# Replacements in a nanobody against a RelE/StbE family toxin

The surface this binder covers is mostly helical, with neighbouring strands and loops, and mixes hydrophobic and charged side chains. It belongs to a type II toxin-antitoxin mRNA interferase toxin of the RelE/StbE family, from Pseudomonadota, and the sequence shown may be just one domain.

Target: MQEIRYTSRFKLSAGTIWSFAKKIDKLLMDAVSLLAVDEALPRSYFDHELTGEWKDFRDCHLRPDLILIYRKPDDNRLELVRLGSHSEIGF

Starting nanobody: QVQLQESGGGLVQAGGSLRLSCAASGRTSSIQIIGWFRKAPGKEREFVAAIVYLSDRIYYADSVKGRFAFSRDNAKNTVYLQMNSLKPEDTAVYYCVATPFVTSELEDPTKYSYWGQGTQVTVSS

The two are predicted to dock like this:
């Protein structure tokens, strides 16, 4: 199991979302539990690498307009970087 | 490894209050979820409350919402369960529980790697 790390930006967004929707809590926890052990995400999440300024980061969709940005700096760490809509993240 | 030590149990009349404490020691930085389960005679272990560090959100069982309040003191690596308006059906051994894993299955006792020794809470009518 990988060590899970959180950015400040992620924690702020997650706290806000969790205040309004418990169903999103489950989606996020399920995705993170799979990522932390290198299990494949469901295809519907469209998990993929990002490019350009986001090189080495990955994007997956917990819902059509709810994006988790994460990276794995090495084999032992999972870093949760951003959580939000396309417009909130600036895509 | 993580060690959990509960305290604060006892005998109380219905309508009364108790505050449980759970001190965590060892590799406490690895904890992702910490909370409380209870076991009453003749019943399965029942989820009571927990905090999920992923979101800093506190979850309660429906049977205790509005009566129990979970809190933590990060400086002391300690969590608390303030139990108010206690009822005879709250009588149980209360266990502090923790896990280094992220899971949405908070009510499943098999998801928790660490268990305290338990503290008895008895609510008389």
């Amino acid at each position: 199991m990988q060590e899970i790390r959180y950015t400040s930006r992620f924690k702020l967004s997650a706290g806000t979302i969790w205040s309004f929707a418990k169903k999103i809590d489950k989606l996020l926890m399920d995705a993170v539990s799979l990522l932390a052990v290198d299990e494949a995400l469901p295809r519907s999440y469209f998990d993929h690498e990002l490019t350009g300024e986001w090189k080495d980061f990955r994007d997956c969709h917990l819902r059509p307009d709810l994006i988790l940005i994460y990276r794995k700096p090495d084999d032992n760490r999972l870093e949760l970087v951003r959580l939000g809509s396309h417009s909130e993240i600036g895509f | 490894q993580v060690q959990l030590q509960e305290s604060g149990g006892g005998l109380v009349q219905a309508g009364g209050s108790l505050r449980l404490s759970c001190a965590a020691s060892g590799r406490t930085s690895s904890i992702q979820i910490i909370g409380w389960f209870r076991k009453a005679p003749g019943k399965e272990r029942e989820f009571v409350a927990a905090i999920v560090y992923l979101s800093d959100r506190i979850y309660y069982a429906d049977s205790v919402k509005g009566r129990f309040a979970f809190s933590r003191d990060n400086a002391k690596n300690t969590v608390y369960l303030q139990m108010n308006s206690l009822k005879p059906e709250d009588t149980a051994v209360y266990y502090c529980v923790a896990t280094p894993f992220v899971t949405s299955e908070l009510e499943d006792p098999t998801k928790y790697s660490y268990w305290g020794q338990g503290t008895q809470v008895t609510v008389s009518s």

Every structure and binding effect here is computed; none is measured. Numbering runs sequentially along each chain, without an antibody numbering scheme. Each design makes one replacement in the reference, the best binder so far. The first reference is the starting nanobody, whose placement on the target is uncertain.

## Y to G at position 59

Problem: Can you order Y to G at position 59, in CDR2, without worrying about losing binding?

Solution: No, predicted binding drops, and the reference stays. Glycine removes an aromatic ring and loosens the backbone, but neither binder docks reliably, so no particular contact can be blamed.

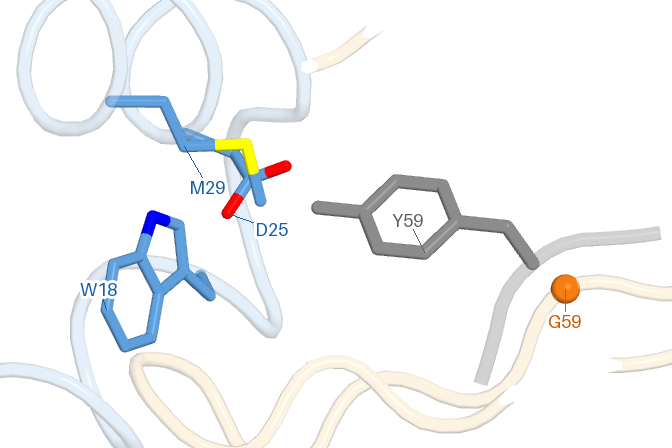
Y to G at position 59 with target W18, D25 and M29; close-ups show the old side chain in gray, the new in orange and target residues in blue. These views use one predicted model apiece and draw its polar contacts as dashes; the text goes by what most predictions agree on, which may be fewer bonds.

## L to P at position 54

Problem: Would you expect L to P at position 54, in CDR2, to destabilise the complex?

Solution: Yes, the complex is predicted to be less stable. Proline restricts the backbone and removes its hydrogen-bond donor, which may not suit this loop. The placement remains uncertain, and L54 stays.

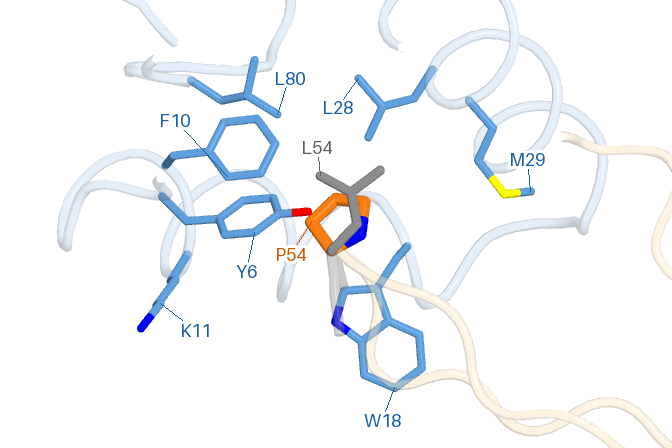
L to P at position 54, with target residues including Y6, F10 and M29.

## Y to D at position 59

Problem: Which way does Y to D at position 59 shift affinity?

Solution: Downward, in the prediction, so Y59 stays. Aspartate, like glycine, gives up the ring's broad surface. That shared loss may matter, though no dependable contacts confirm it.

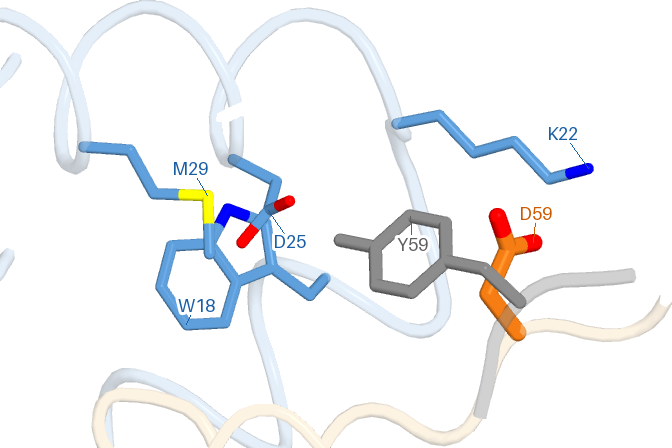
Y to D at position 59, with target W18, K22, D25 and M29.

## Q to L at position 32

Problem: With Q to L at position 32, in CDR1, would the binder hold more tightly?

Solution: No, it is expected to bind more weakly. Leucine trades a polar amide for hydrocarbon, and the binder still finds no clear site. The reference is unchanged.

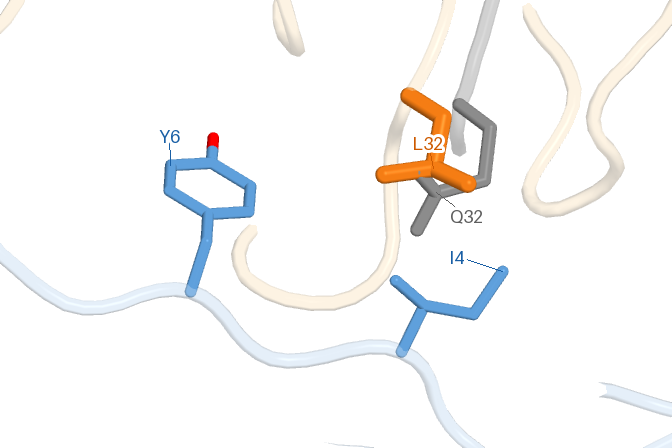
Q to L at position 32, with target I4 and Y6.

## Q to I at position 32

Problem: Can you make Q to I at position 32 without sacrificing binding?

Solution: No, computed binding falls, and Q32 stays. Both hydrophobic replacements fare worse, hinting that glutamine's polarity or reach helps, but the placements are too uncertain to say how.

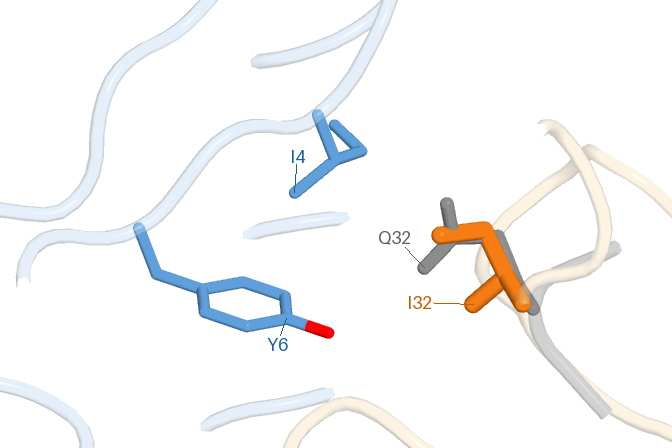
Q to I at position 32, with target I4 and Y6.

## S to D at position 55

Problem: Would S to D at position 55, in CDR2, destabilise the complex?

Solution: Yes, modelled stability declines, and the replacement is dropped. A small hydroxyl becomes a carboxylate, which is costly to bury, although no reliable structure shows where it sits.

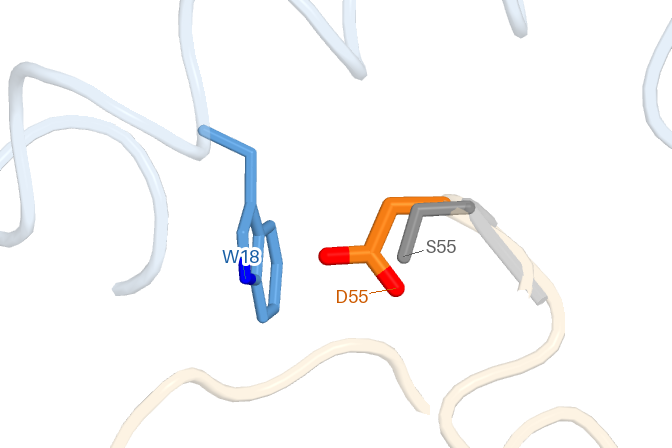
S to D at position 55, with target W18 and the old binder laid onto the new pose.

## S to V at position 104

Problem: Predict how S to V at position 104, in CDR3, shifts affinity.

Solution: Affinity is predicted to fall, so S104 stays. Valine's side chain cannot hydrogen-bond as serine's can, a possible cost that these uncertain placements cannot confirm.

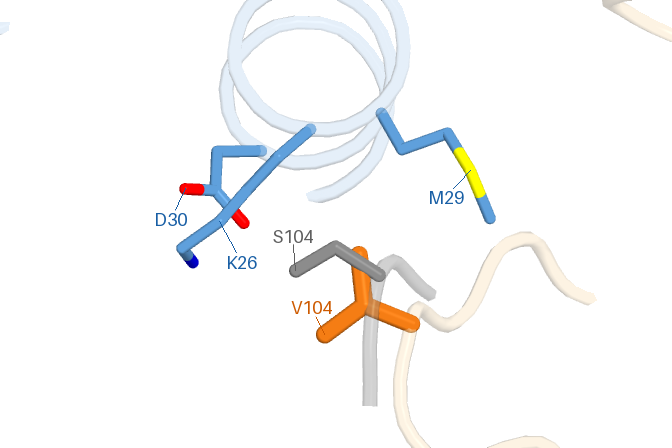
S to V at position 104, with target K26, M29 and D30.

## S to R at position 104

Problem: If the binder carried S to R at position 104, would binding strengthen?

Solution: No, it is predicted to weaken, and the reference stands. Arginine can donate hydrogen bonds but is long and charged, so small size may matter too. Docking remains unresolved.

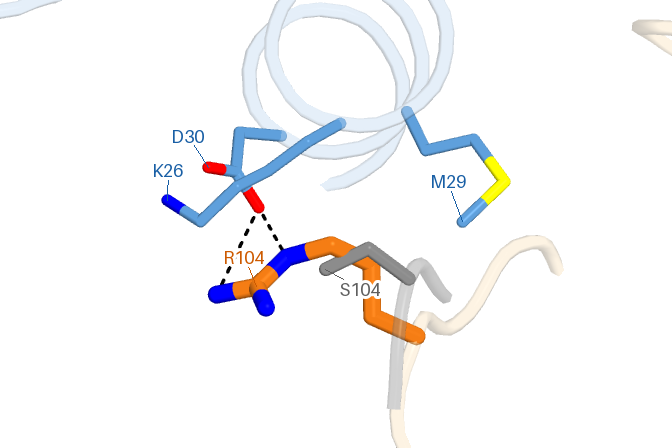
S to R at position 104, with target K26, M29 and D30.

## L to E at position 54

Problem: Is L to E at position 54 safe to order if you want to preserve binding?

Solution: No, expect binding to drop. Glutamate puts a charge in place of a hydrophobic side chain, with no trustworthy contacts to explain the result. L54 stays.

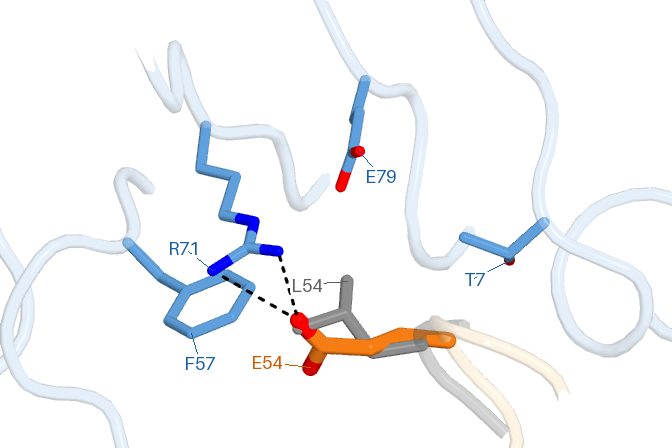
L to E at position 54, with target T7, F57, R71 and E79 and the old binder laid onto the new pose.

## S to Y at position 55

Problem: Do you expect S to Y at position 55 to make the complex less stable?

Solution: Yes, predicted stability falls, and the replacement is set aside. Tyrosine keeps a hydroxyl but carries it on a large ring. Crowding is possible, though the binder's position is still in doubt.

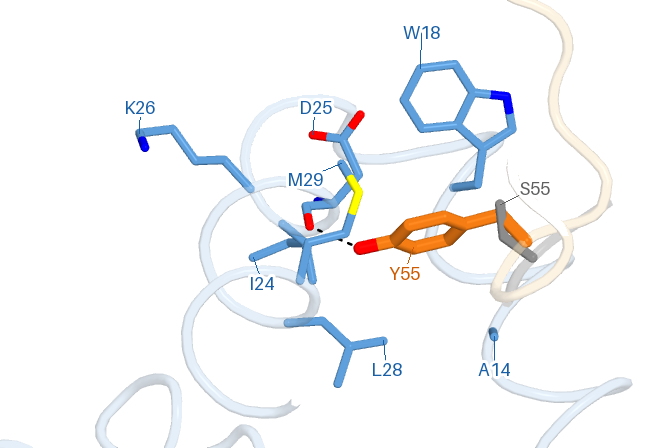
S to Y at position 55, with target residues including A14, W18, D25 and M29.

## R to D at position 57

Problem: In which direction does R to D at position 57, in CDR2, move affinity?

Solution: Computed affinity moves down, so R57 stays. The replacement shortens the side chain and reverses its charge; without a settled interface, those effects cannot be separated.

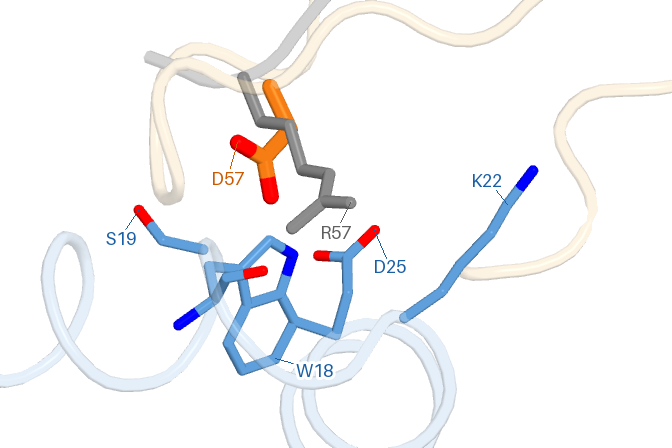
R to D at position 57, with target W18, S19, K22 and D25.

## Y to R at position 59

Problem: Would Y to R at position 59 strengthen binding?

Solution: No, modelled binding weakens, and the reference holds. Tyrosine outperforms tiny, acidic and basic alternatives, suggesting that its ring or hydroxyl matters, although none of these binders docks convincingly.

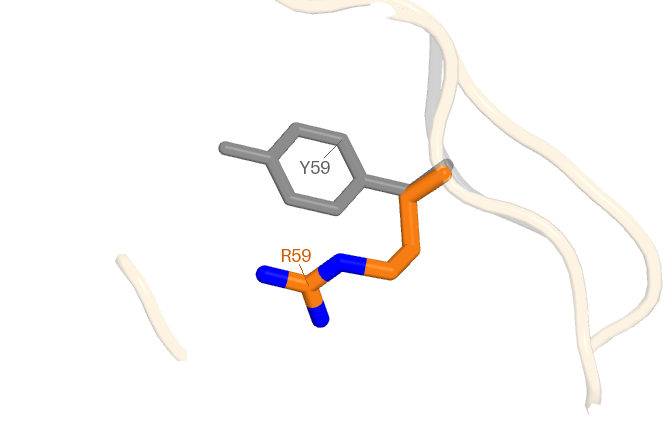
Y to R at position 59, with the old binder laid onto the new pose and no target residue close enough to draw.

## S to T at position 55

Problem: Can you order S to T at position 55 without fear of losing binding?

Solution: Yes, predicted binding improves greatly, and this design becomes the reference. The binder now has a well-defined placement, with T55 resting against target D25.

Threonine keeps serine's hydroxyl and adds a methyl group close to the backbone. That branch may steady CDR2 or fill a small gap, without aspartate's charge or tyrosine's bulk. The contact alone does not account for so large a gain.

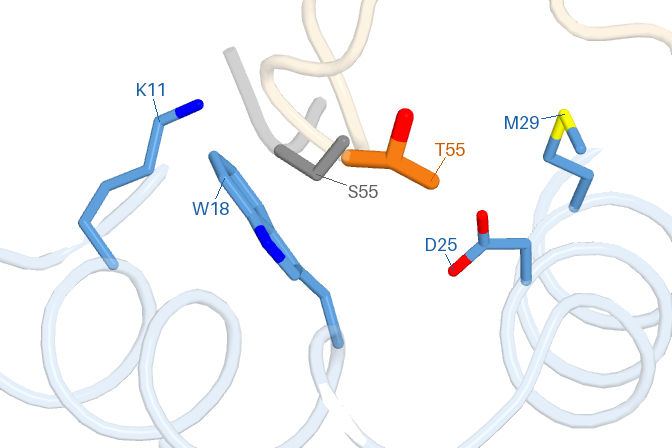
S to T at position 55, with target K11, W18, D25 and M29.

## Y to D at position 53

Problem: Would you expect Y to D at position 53, in CDR2, to destabilise the complex?

Solution: No, the complex is predicted to be more stable. This design, carrying T55 and D53, becomes the reference.

Binder Y53 makes a backbone hydrogen bond to target K11. D53 keeps it and adds a hydrogen bond to target Y6, while neighbouring binder L54 gains a backbone hydrogen bond to Y6 too. The short carboxylate is a good acceptor for a tyrosine hydroxyl, and these added bonds plausibly explain the gain.

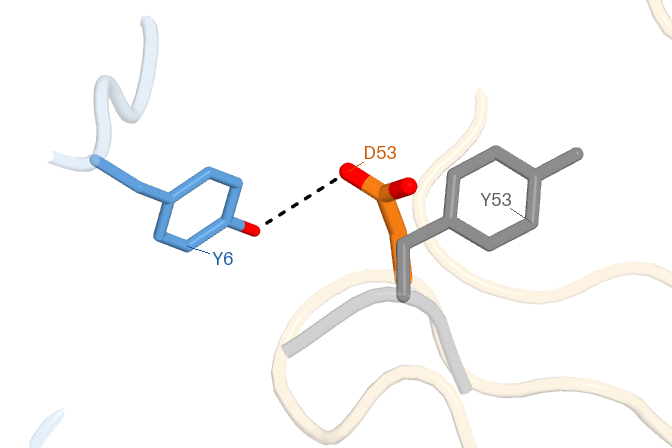
Y to D at position 53, with target Y6.

## L to A at position 54

Problem: Predict the direction in which L to A at position 54 shifts affinity.

Solution: Downward; computed affinity drops, and L54 stays. Leucine nestles among target Y6, F10, L28, M29 and V32 and makes a backbone hydrogen bond to Y6. Alanine retains only the packing against Y6.

Binder D53 also trades its hydrogen bond to Y6 for simple contact, binder V102 leaves target S33, and binder Q32 and V102 pick up target I4. Alanine seems too short for this hydrophobic patch, which would also be a poor home for the glutamate tried earlier.

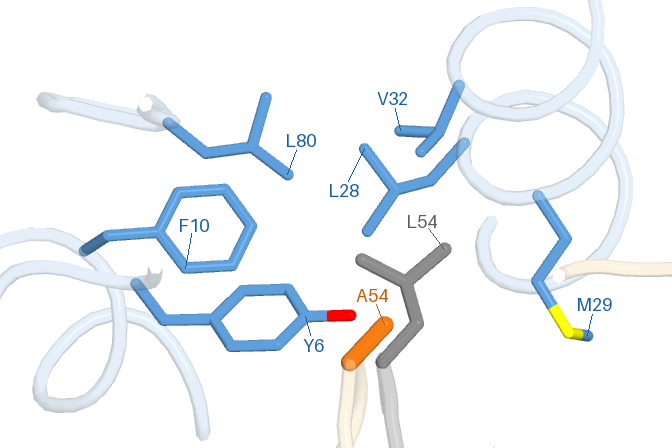
L to A at position 54, with target Y6, F10, L28, M29, V32 and L80.

## F to I at position 101

Problem: If the binder carried F to I at position 101, in CDR3, would it bind more strongly?

Solution: No, predicted binding stays about the same, and the reference keeps F101. Both side chains lie against target M1. Elsewhere, binder V102 gains contact with target I4, and binder L54 loses its backbone hydrogen bond to target Y6. Hydrophobic contact with M1 apparently does not require a ring.

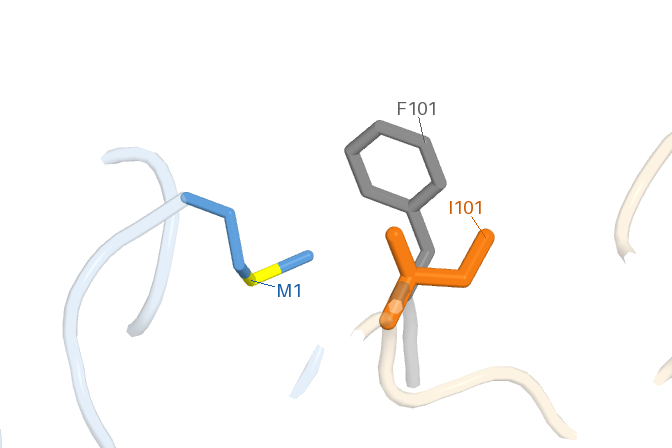
F to I at position 101, with target M1.

## S to L at position 104

Problem: Can you choose S to L at position 104 and count on keeping binding?

Solution: No, predicted binding falls sharply, and S104 stays. Serine hydrogen-bonds to target K26 and D30 and sits against K26 and M29. Leucine keeps only the M29 contact. Binder Y59 also loses its packing against target D25, and a new salt bridge from binder D56 to target K11 fails to compensate.

With valine and arginine also faring worse, the likely need is a small hydroxyl that fits beside these charged residues.

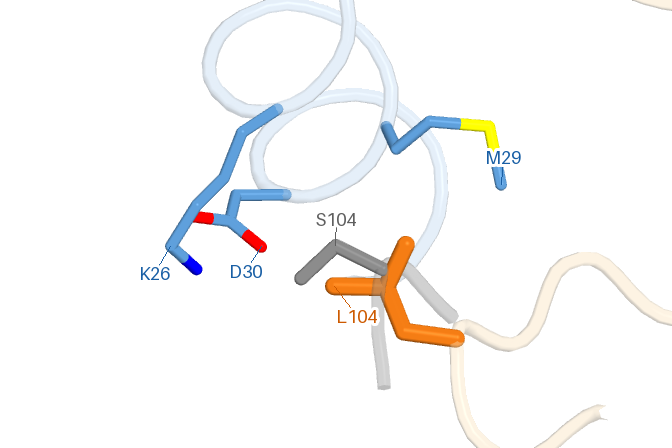
S to L at position 104, with target K26, M29 and D30.

## E to P at position 105

Problem: Would E to P at position 105, in CDR3, destabilise the complex?

Solution: Yes, modelled stability drops steeply, so E105 stays. Neither residue makes lasting contact with the target, but neighbouring binder S104 loses its packing against target K26. Proline may distort the loop that positions S104; the direct contacts alone do not explain a loss this large.

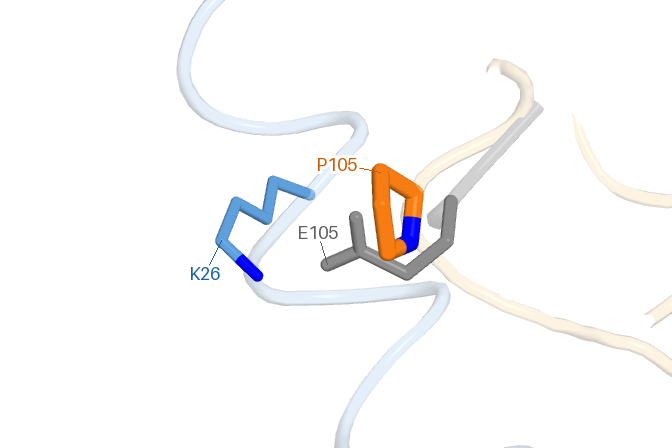
E to P at position 105, with target K26.

## V to Y at position 52

Problem: Which way do you predict V to Y at position 52, in CDR2, shifts affinity?

Solution: Upward; predicted affinity rises greatly, and this design becomes the reference. Both residues touch target M29, but tyrosine offers a broad ring, a good partner for methionine's sulfur.

The surrounding contacts also shift. Binder L54 reaches target L80 while giving up L28, V32 and its backbone hydrogen bond to Y6. Binder Q32 meets target I4, and binder D56 forms a salt bridge with target K11. Each of those last two contacts also appears in a poorer design, so better overall seating around M29 is a likelier explanation than either alone.

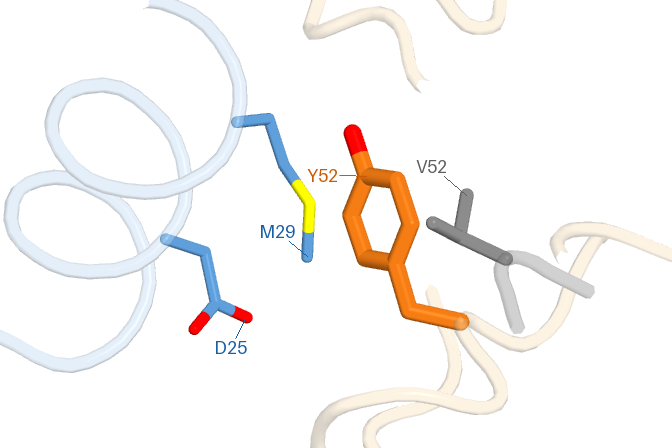
V to Y at position 52, with target D25 and M29.

## The resulting design

The best design carries S to T at position 55, Y to D at position 53 and V to Y at position 52, all in CDR2. It is predicted to bind far better than the start, with a confidently modelled interface.

Final nanobody: QVQLQESGGGLVQAGGSLRLSCAASGRTSSIQIIGWFRKAPGKEREFVAAIYDLTDRIYYADSVKGRFAFSRDNAKNTVYLQMNSLKPEDTAVYYCVATPFVTSELEDPTKYSYWGQGTQVTVSS

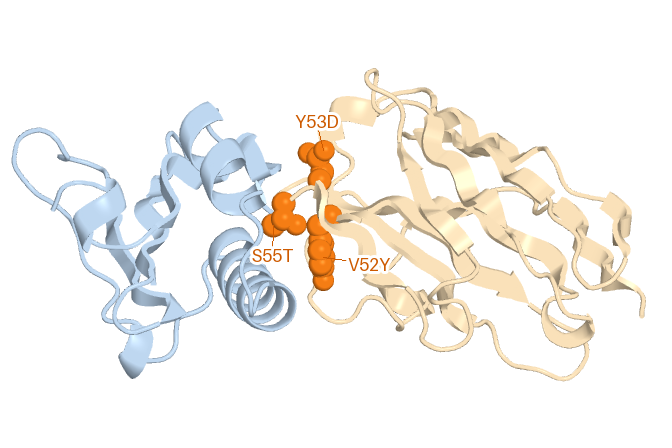
The final complex, with the target in pale blue, the binder in pale orange and the side chains that differ from the start as orange spheres.

## What this target wants

The predictions favor a hydrophobic core supplied largely by CDR2: an aromatic Y52 against target M29, and a full-sized L54 against target Y6, F10, M29 and L80. Beside them, they favor a short acceptor, D53, bonding to target Y6, and a small branched T55, which in the final model touches target A14.

Polar contacts surround that core. Binder D56 pairs with target K11, and binder R57 forms a salt bridge with target D25 and a hydrogen bond to the backbone of A14. Binder Y59 lies against target K22 and D25 and hydrogen-bonds to D25. Framework R72 and K76 sit near the like-charged target K11, a possible repulsion that no design tests.

In CDR3, the predictions favor a small hydroxyl at 104, touching target K26 and hydrogen-bonding to D30. Binder V102 covers target I4, M29 and V32, while either phenylalanine or isoleucine serves at 101 against target M1. In CDR1, Q32 rests on target I4.

The predictions argue most strongly against leucine at 104 and proline at 105, and plainly against shrinking L54. With less structural certainty, they also disfavor proline or glutamate at 54, aspartate or tyrosine at 55, valine or arginine at 104, reversing the charge at 57, removing the tyrosine at 59 and placing leucine or isoleucine at 32.